# Mutating a nanobody against adenylate kinase

The target is adenylate kinase from Eubacteriales, possibly a single domain of it: MIADGLRIVMLGAPGAGKGTQAQRMVSHFGIPQISTGEIFRENLKRNTPLGREIKEFMEKGELVPDDIVLKIVEERLSHGDCAKGFILDGFPRTLGQAKAFDGDVDVSCVINLSVDDKVLLERLAGRRTCRNCSAVHHISVLKDRKVCPLCGGELFTRQDDAEATITNRMKVYYKNTHPLIEYYRKKGKLIDVNSAQPPQAVFEEIKERIAEL

The starting nanobody, numbered sequentially along its chain, is: QVQLVESGGGLVQAGDSLRLACAASGITSSIKSMGWFRQAPGKEREYIARIFLFGGTAYYADSVKGRYTISRDNAKNTAYLQMNSLKPEDTANYYCAASTKLLPRNFEEGVDYWGQGTQVTVSS

Predicted starting complex, target first:
Amino acid sequence: MIADGLRIVMLGAPGAGKGTQAQRMVSHFGIPQISTGEIFRENLKRNTPLGREIKEFMEKGELVPDDIVLKIVEERLSHGDCAKGFILDGFPRTLGQAKAFDGDVDVSCVINLSVDDKVLLERLAGRRTCRNCSAVHHISVLKDRKVCPLCGGELFTRQDDAEATITNRMKVYYKNTHPLIEYYRKKGKLIDVNSAQPPQAVFEEIKERIAEL
Amino acid sequence: QVQLVESGGGLVQAGDSLRLACAASGITSSIKSMGWFRQAPGKEREYIARIFLFGGTAYYADSVKGRYTISRDNAKNTAYLQMNSLKPEDTANYYCAASTKLLPRNFEEGVDYWGQGTQVTVSS
Repeated sequence: MIADGLRIVMLGAPGAGKGTQAQRMVSHFGIPQISTGEIFRENLKRNTPLGREIKEFMEKGELVPDDIVLKIVEERLSHGDCAKGFILDGFPRTLGQAKAFDGDVDVSCVINLSVDDKVLLERLAGRRTCRNCSAVHHISVLKDRKVCPLCGGELFTRQDDAEATITNRMKVYYKNTHPLIEYYRKKGKLIDVNSAQPPQAVFEEIKERIAEL
Repeated sequence: QVQLVESGGGLVQAGDSLRLACAASGITSSIKSMGWFRQAPGKEREYIARIFLFGGTAYYADSVKGRYTISRDNAKNTAYLQMNSLKPEDTANYYCAASTKLLPRNFEEGVDYWGQGTQVTVSS
């Protein structure tokens, strides 16, 4: 029986490169990226009722309540652009979310981007985001540039990339999300990829492993 | 517990149109999608179309794309299949289906409830 699309979950610690690889997969497979973190950050930026409710969680690096997350994700997955599949970035983040999701959605594979903690911390501390186009850059590439190289907009450090928040995000990840690796491994869904490689090499490995499905 | 009752089948001429309806009753709040299958004599059951409860997004099998339209009336818990430009090859027993899962591996595997079927016969 042939599955009804390529349904991918991305796992990895903050800074592991999930968003970068998801964007590459969007371009290659022609399927949408569903980023719950971006949806939440946009609501905070616009100060919506949802944004105000989640503000404290997001600023402290804590996870948003499961019922809110599941509702947003399931609503999004029912859209027509998900007919050929999708890439979930930032969900599930807890075992409870993963189990509830498994009851409703058959996932094709779960891609875990693994990388050493020291590299993760460096990636997050140096991350800068454009206020105008939302492009992500790293200070190691930006050097002396003060504005976004793509559009000229102001660069800033996201609240959840601030040093005090990074430590808590890692703590929350290891407590709540890291256990999902073994959960999905036991279900035979896990694709474990070393994300210390250059981004293109990581992506080539991902493509090879997906082709073997 | 959900019951699905199809209606609208019958005998028509090639080129005609028919509209099938499938009314859902019982504990319908758990249903996330509804759809249609058909089974011609001596053939395996064939997926035709489905529609999500929320948002109304519809999907079609290639064999009927462009000729069939699935729709839903949420207030009546009813799904419709509009079949246009009917051909003798469309002759089959048509079954309504409902799923409580958002995205099962494929729609047929996720069906929790089946209707009894309604016969559509297309004469040349």

All structures and binding outcomes here are computed predictions, not measurements.

## Round 1

We begin in CDR3 with p.Leu103Tyr + p.Pro104Ala. Leu103 rests against target Arg7, Phe86 and Val105, and both it and Pro104 hydrogen-bond to Arg7 through their backbones. The variant is predicted to bind less tightly than the starting design, which remains the current lead. Tyr103 reaches the backbone of target Leu77, but both bonds to Arg7 disappear, perhaps because the loop loosens without proline.

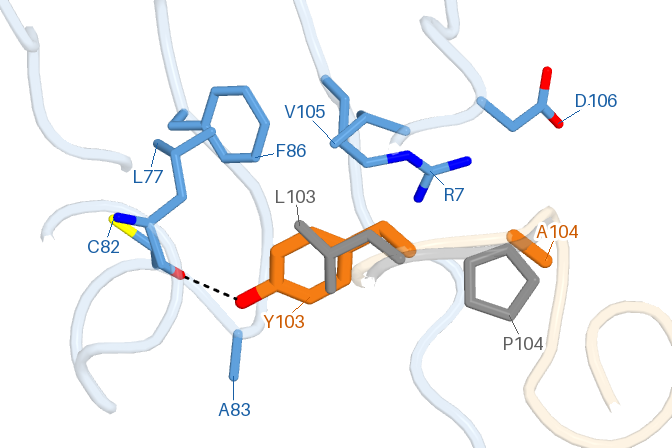
The p.Leu103Tyr + p.Pro104Ala sites near target Arg7, Leu77 and Phe86, with old side chains gray, new ones orange and target residues blue. Each close-up shows one of several predicted models, with close polar atoms joined by dashes; some don't hold up in repeat predictions, and the text doesn't count them.

## Round 2

In p.Pro104Asn + p.Arg105His, the proline changes along with an arginine that hydrogen-bonds to the backbones of target Met1 and Asp4. The pair renders the binder far less sticky in the prediction and is dropped. No reliable binding mode emerges. Asparagine is more flexible than proline and histidine shorter than arginine, so either could be responsible.

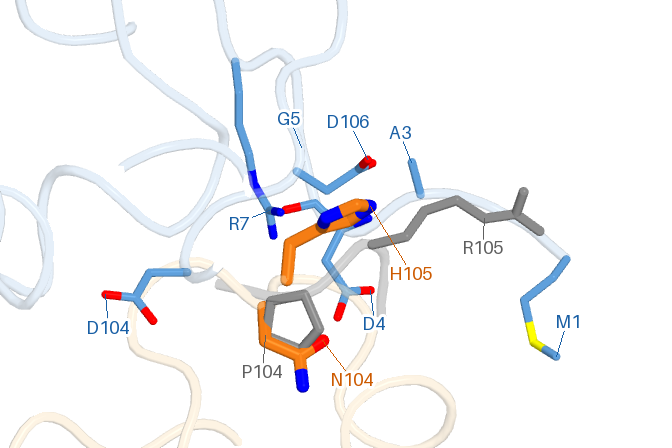
The p.Pro104Asn + p.Arg105His variant laid onto the earlier pose, near target Met1, Asp4 and Arg7.

## Round 3

Next comes p.Phe54Lys + p.Leu103Tyr. Phe54, in CDR2, leans on target Glu75, while Leu103 sits against target Arg7, Phe86 and Val105. Taken together, the mutations appear to favor predicted binding, and this variant becomes the current lead.

Lys54 forms a salt bridge with Glu75, a natural partner for a positive charge. Tyr103 keeps the leucine's backbone pairing with target Asp104 and Asp106, extends to target Leu77, Cys82 and Ala83, and hydrogen-bonds to the backbones of Leu77 and Cys82. Either mutation could supply the gain, though the tyrosine's showing here casts suspicion on the alanine in round 1.

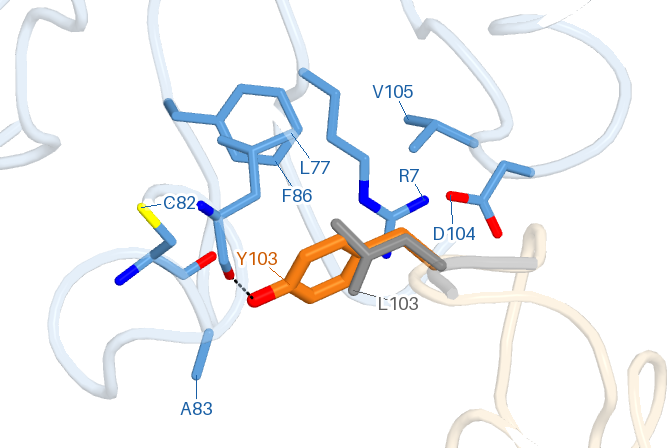
The p.Leu103Tyr site among target Arg7, Leu77, Cys82 and Phe86.

## Round 4

With p.Tyr103Phe + p.Pro104Asp, the binder gives up the hydroxyl that reaches target Leu77 and Cys82, and the proline bonded to target Arg7. When both are introduced, the modelled complex is much weaker, so the lead stands. The nanobody cannot be placed with confidence. Besides the lost hydroxyl and rigidity, an acid near the target's aspartates may be costly.

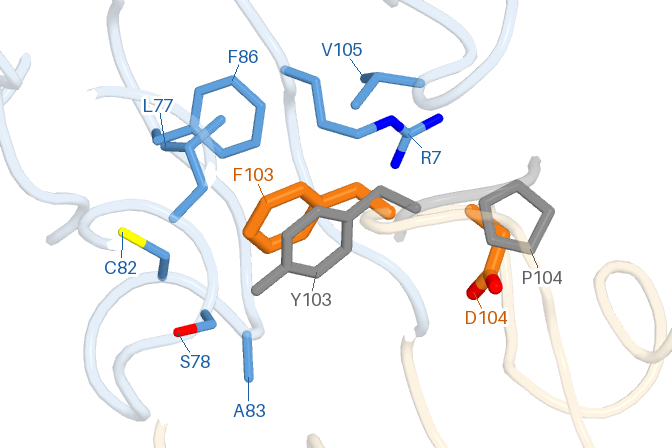
The p.Tyr103Phe + p.Pro104Asp sites near target Arg7, Leu77 and Cys82.

## Round 5

The pair p.Phe52Leu + p.Tyr103Val alters a CDR2 residue that grazes target Ser78, plus the tyrosine lodged between target Leu77 and Phe86. This variant is expected to bind far less avidly than the current lead and is set aside. Leu52 settles against Ser78 and Val103 keeps the backbone pairing, but contact from position 103 to target Leu77, Cys82, Ala83 and Phe86 is gone. Valine is probably too small for this pocket.

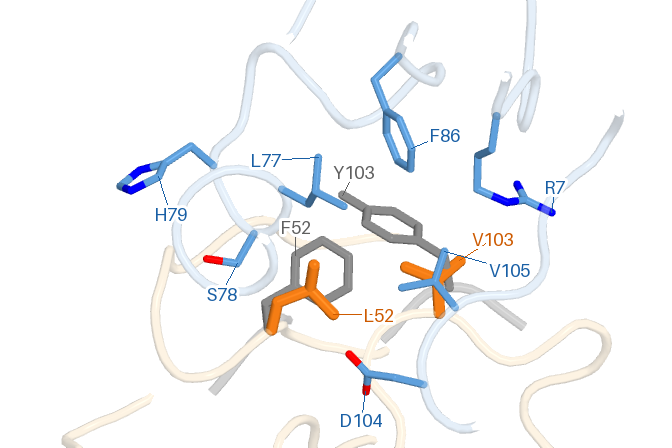
The p.Phe52Leu + p.Tyr103Val sites near target Ser78, Leu77 and Phe86.

## Round 6

Two CDR3 positions change in p.Leu102Asn + p.Asn106Met. Leu102 lies against target Glu74 and Leu77, while Asn106 hydrogen-bonds to the backbone of target Ile2. The variant is predicted to bind much less tightly, leaving the lead unchanged. Its placement is uncertain, but chemically it puts a polar group at a greasy contact and a greasy group at a polar one.

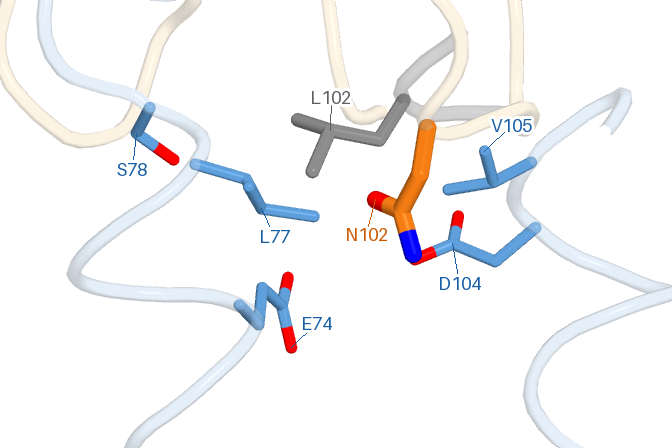
The p.Leu102Asn site laid onto the earlier pose, near target Glu74 and Leu77.

## Round 7

In p.Lys32Leu + p.Tyr103Gln, the pocket tyrosine changes together with a CDR1 lysine that forms salt bridges with target Glu74 and Asp104. The computed binder becomes far less sticky and is discarded. There is no trustworthy complex to inspect. Leucine cannot pair with those acids, and glutamine lacks a ring to fill the pocket, so both may contribute.

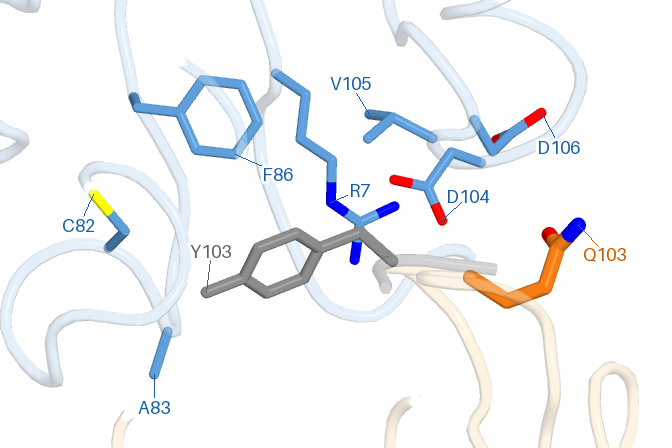
The p.Tyr103Gln site laid onto the earlier pose, near target Arg7, Cys82 and Phe86.

## Round 8

The mutations p.Tyr103Phe + p.Arg105Lys replace side chains that hydrogen-bond to the target backbone, Tyr103 at Leu77 and Cys82 and Arg105 at Met1. Together they appear to disfavor predicted binding, and the lead holds. Phe103 still meets target Leu77 and Phe86, and Lys105 still pairs with the backbone of target Asp4, but those side-chain bonds vanish, as does the binder's Lys54 salt bridge. Ring and charge seem to preserve the pose without fully replacing the original polar groups.

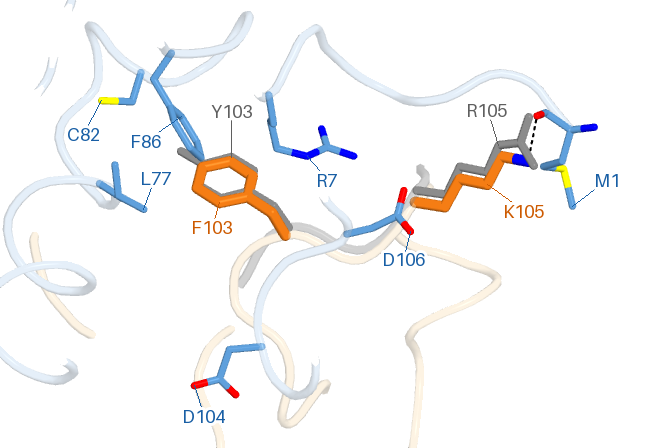
The p.Tyr103Phe + p.Arg105Lys sites near target Met1, Leu77 and Cys82.

## Round 9

With p.Leu102Val + p.Asn106Leu, we return to the leucine beside target Leu77 and the asparagine bonded to target Ile2. Once these are introduced, the predicted complex is far weaker, and neither is kept. No dependable pose is found. Valine may be too short, but this pair also shares with round 6 the loss of the Asn106 amide.

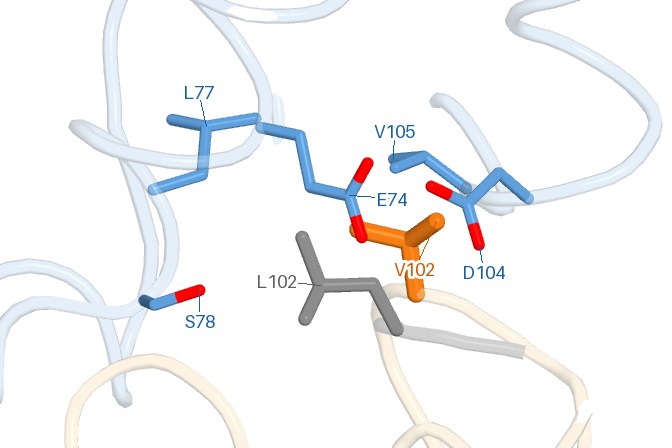
The p.Leu102Val site laid onto the earlier pose, near target Glu74 and Leu77.

## Round 10

The combination p.Leu102Lys + p.Pro104Trp flanks Tyr103, changing the residues that contact target Leu77 and Arg7, respectively. In the prediction it binds much less avidly than the current lead, which stays. The binding mode is unresolved. A charge against Leu77, or a bulky indole where a compact proline sat, could disturb the loop.

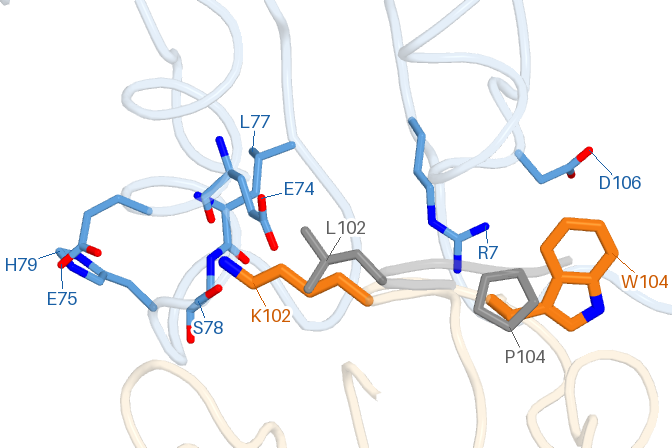
The p.Leu102Lys + p.Pro104Trp variant laid onto the earlier pose, near target Arg7, Glu74 and Leu77.

## Round 11

In p.Tyr103Arg + p.Arg105Thr, the binder changes both its pocket residue and its link to target Met1. The variant is computed to bind far less tightly and is not carried forward. Its pose is unreliable. Arginine would bring positive charge into a largely nonpolar pocket beside target Arg7, and threonine is probably too short to reach Met1.

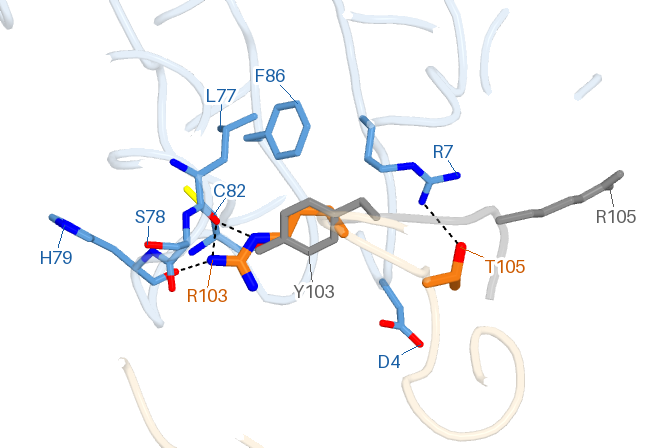
The p.Tyr103Arg + p.Arg105Thr sites near target Asp4, Arg7 and Phe86.

## Round 12

Now consider p.Thr57Ile + p.Asn106Asp. Thr57, in CDR2, hydrogen-bonds to the backbones of target Ser78 and Gly80, while Asn106 bonds to target Ile2 and touches target Asp4. These mutations leave the modelled binder much less sticky, so the lead is retained. Ile57 contacts target His79 and Gly80 but has no hydroxyl to offer. Asp106 loses the Ile2 bond and only brushes Asp4, plausibly because like charges repel.

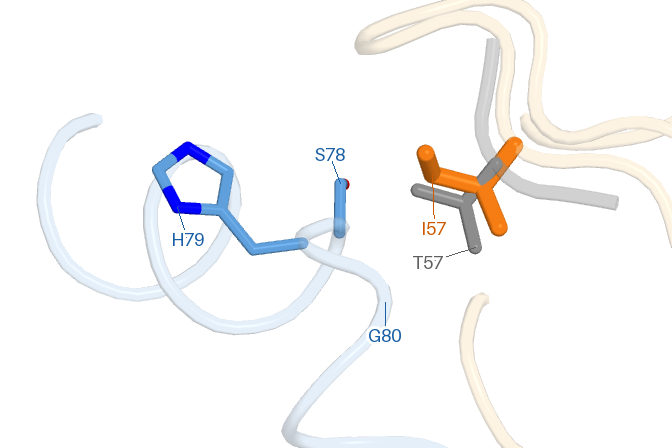
The p.Thr57Ile site beside target Ser78, His79 and Gly80.

## Round 13

The pair p.Phe52Glu + p.Tyr103Gln replaces a ring skimming target Ser78 and the ring beside target Phe86. As a pair, they appear to strongly disfavor predicted binding and are dropped. No convincing pose results. The echo of round 7 suggests glutamine suits the pocket poorly, although an acid near target Glu74 and Glu75 might also hurt.

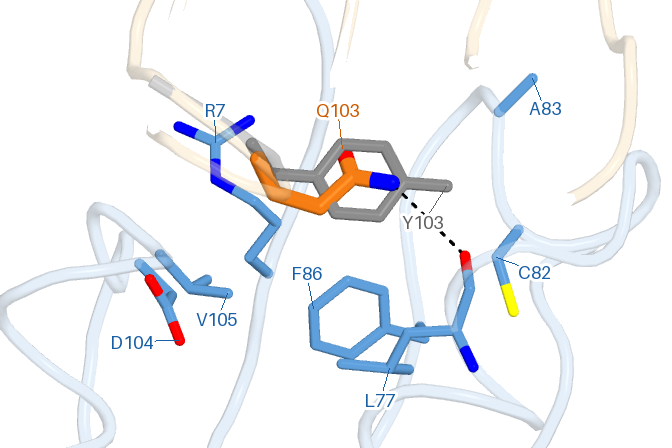
The p.Tyr103Gln site among target Arg7, Leu77 and Phe86.

## Round 14

In p.Tyr59Asp + p.Arg105Asp, aspartates replace a CDR2 tyrosine lightly touching target Lys84 and the arginine lying along target Met1 to Asp4. With both introduced, the computed complex is far weaker, and the lead is unchanged. Asp59 finds no steady partner. Binder Asp105 forms a salt bridge with target Arg7, and binder Lys101 another with target Asp106, but the bonds to target Met1, Ile2 and the backbone pairing at position 105 with Asp4 go. New ion pairs apparently cannot repay a loosened grip on the target's N-terminus.

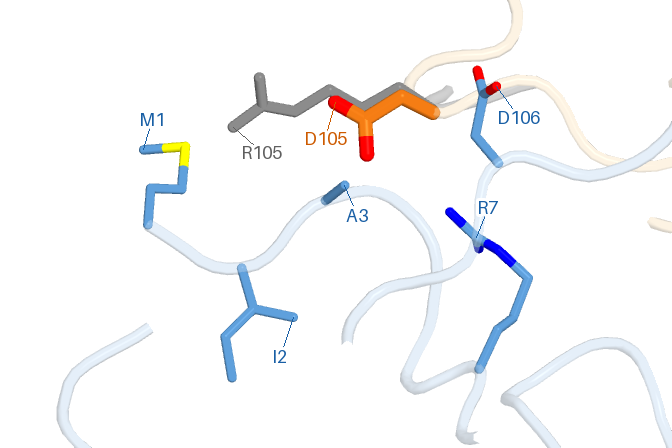
The p.Arg105Asp site near target Met1, Arg7 and Asp106.

## Round 15

The mutations p.Pro104Ser + p.Arg105Lys revisit the residues bonded to target Arg7 and Met1. This variant is expected to bind far less avidly than the current lead and is set aside. The Ser104 backbone bonds to target Asp4 and Arg7, but Lys105 keeps only its backbone pairing with Asp4, and binder Asn106 releases target Ile2. The drop exceeds that in round 8, which also had Lys105, hinting that proline's shape matters.

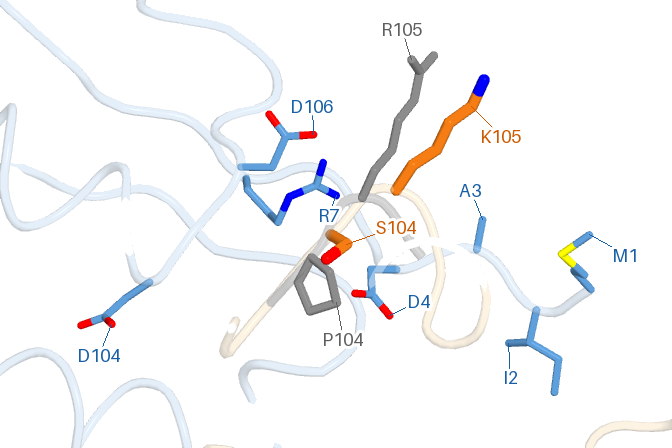
The p.Pro104Ser + p.Arg105Lys sites near target Met1, Asp4 and Arg7.

## Round 16

With p.Arg105Phe + p.Phe107Met, two CDR3 residues whose backbones bond to target Asp4 change. The variant is predicted to bind much less tightly, so the lead stays. No pose can be trusted. Phenylalanine cannot reproduce the arginine's bond to target Met1, and the methionine's share is unknown.

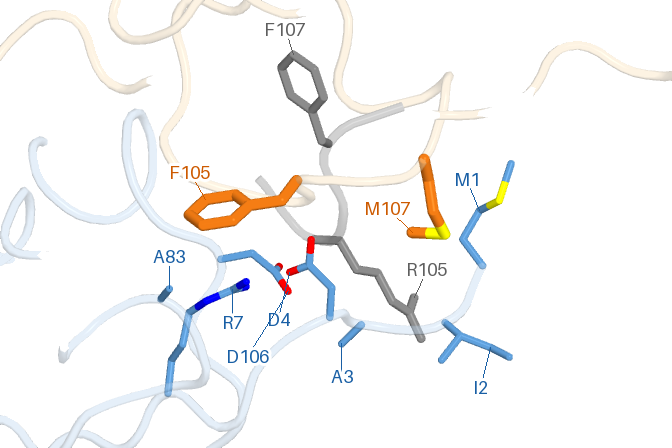
The p.Arg105Phe + p.Phe107Met variant laid onto the earlier pose, near target Met1, Asp4 and Asp106.

## Round 17

Elsewhere in CDR3, p.Thr100Lys + p.Asp112Asn changes a threonine that just grazes target Asp104 and an aspartate with no steady target contact. The pair renders the binder stickier in the prediction and becomes the current lead.

Neither new side chain gains a contact, so direct interactions do not explain the result. Neighboring binder Lys101, however, now touches target Gly103 and forms a salt bridge with target Asp106. Both mutations make the loop more positive, which may suit this acidic surface.

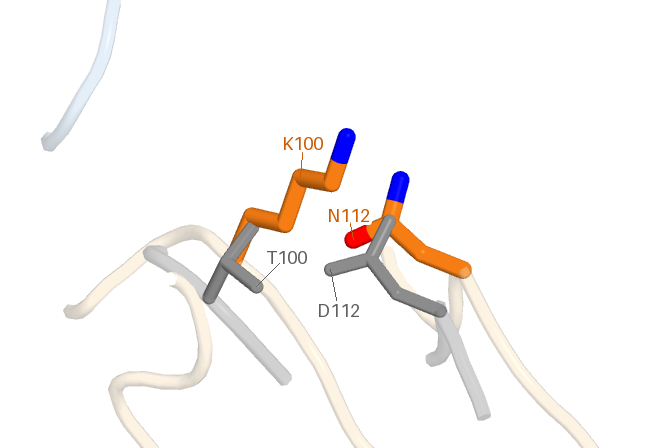
The p.Thr100Lys + p.Asp112Asn sites, with no target residue close enough to be drawn.

## Round 18

In p.Thr57Ile + p.Pro104Ala, the binder exchanges the threonine bonded to target Ser78 and the proline bonded to target Arg7. Taken together, these appear to strongly disfavor predicted binding, and the lead stands. Ile57 touches target Gly80 but loses the Ser78 bond. Ala104 keeps its Arg7 bond, yet backbone bonds from binder Leu102 to target Asp104 and from binder Tyr103 to Arg7 go. A missing hydroxyl and a looser loop may both contribute.

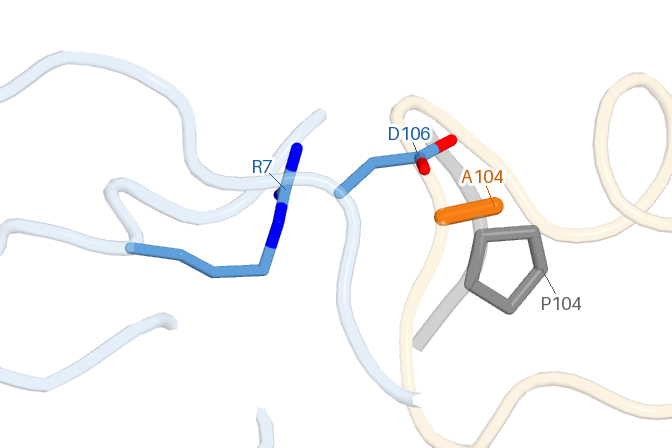
The p.Pro104Ala site beside target Arg7 and Asp106.

## The final design

The best design is the round 17 lead, carrying p.Phe54Lys + p.Thr100Lys + p.Leu103Tyr + p.Asp112Asn. It has a confidently modelled interface and is predicted to bind far better than the start.

Its sequence is: QVQLVESGGGLVQAGDSLRLACAASGITSSIKSMGWFRQAPGKEREYIARIFLKGGTAYYADSVKGRYTISRDNAKNTAYLQMNSLKPEDTANYYCAASKKLYPRNFEEGVNYWGQGTQVTVSS

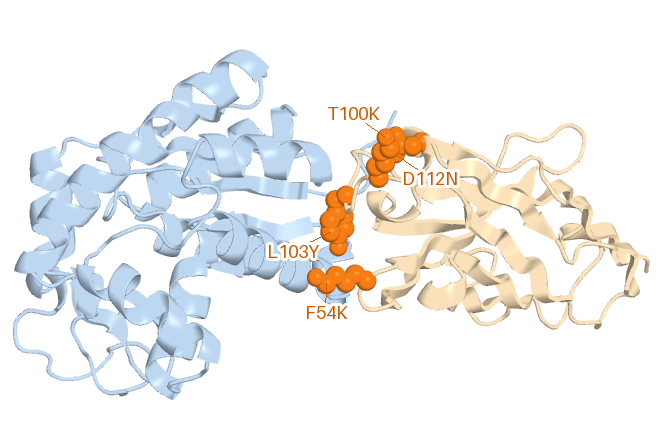
The whole final complex, with the target pale blue, the binder pale orange and side chains that differ from the start as orange spheres.

## What this target wants

The predictions favor a CDR3 whose backbone runs along target Asp104 to Asp106 and bonds to target Asp4 and Arg7. Binder position 103 does best with tyrosine, whose ring fills the pocket formed by target Arg7, Leu77, Cys82, Phe86 and Val105 while its hydroxyl reaches the backbone. Around it, the models prefer hydrophobic Leu102, rigid Pro104, and Arg105 and Asn106 as hydrogen-bond partners for the target's N-terminus.

Positive charge is favored opposite the target's acids, with binder Lys32 facing Glu74 and Asp104 and binder Lys101 facing Asp106. Lys54 belongs to an improving pair, but its salt bridge is not evident in the final model. Binder Thr57 supplies a small hydroxyl for the backbone of target Ser78.

The predictions argue against small or nonaromatic polar residues at binder position 103, replacing Pro104, adding acids at binder positions 104 to 106, and trading hydrogen-bonding side chains for greasy ones. Because every round changes two residues, each single-position preference remains an inference.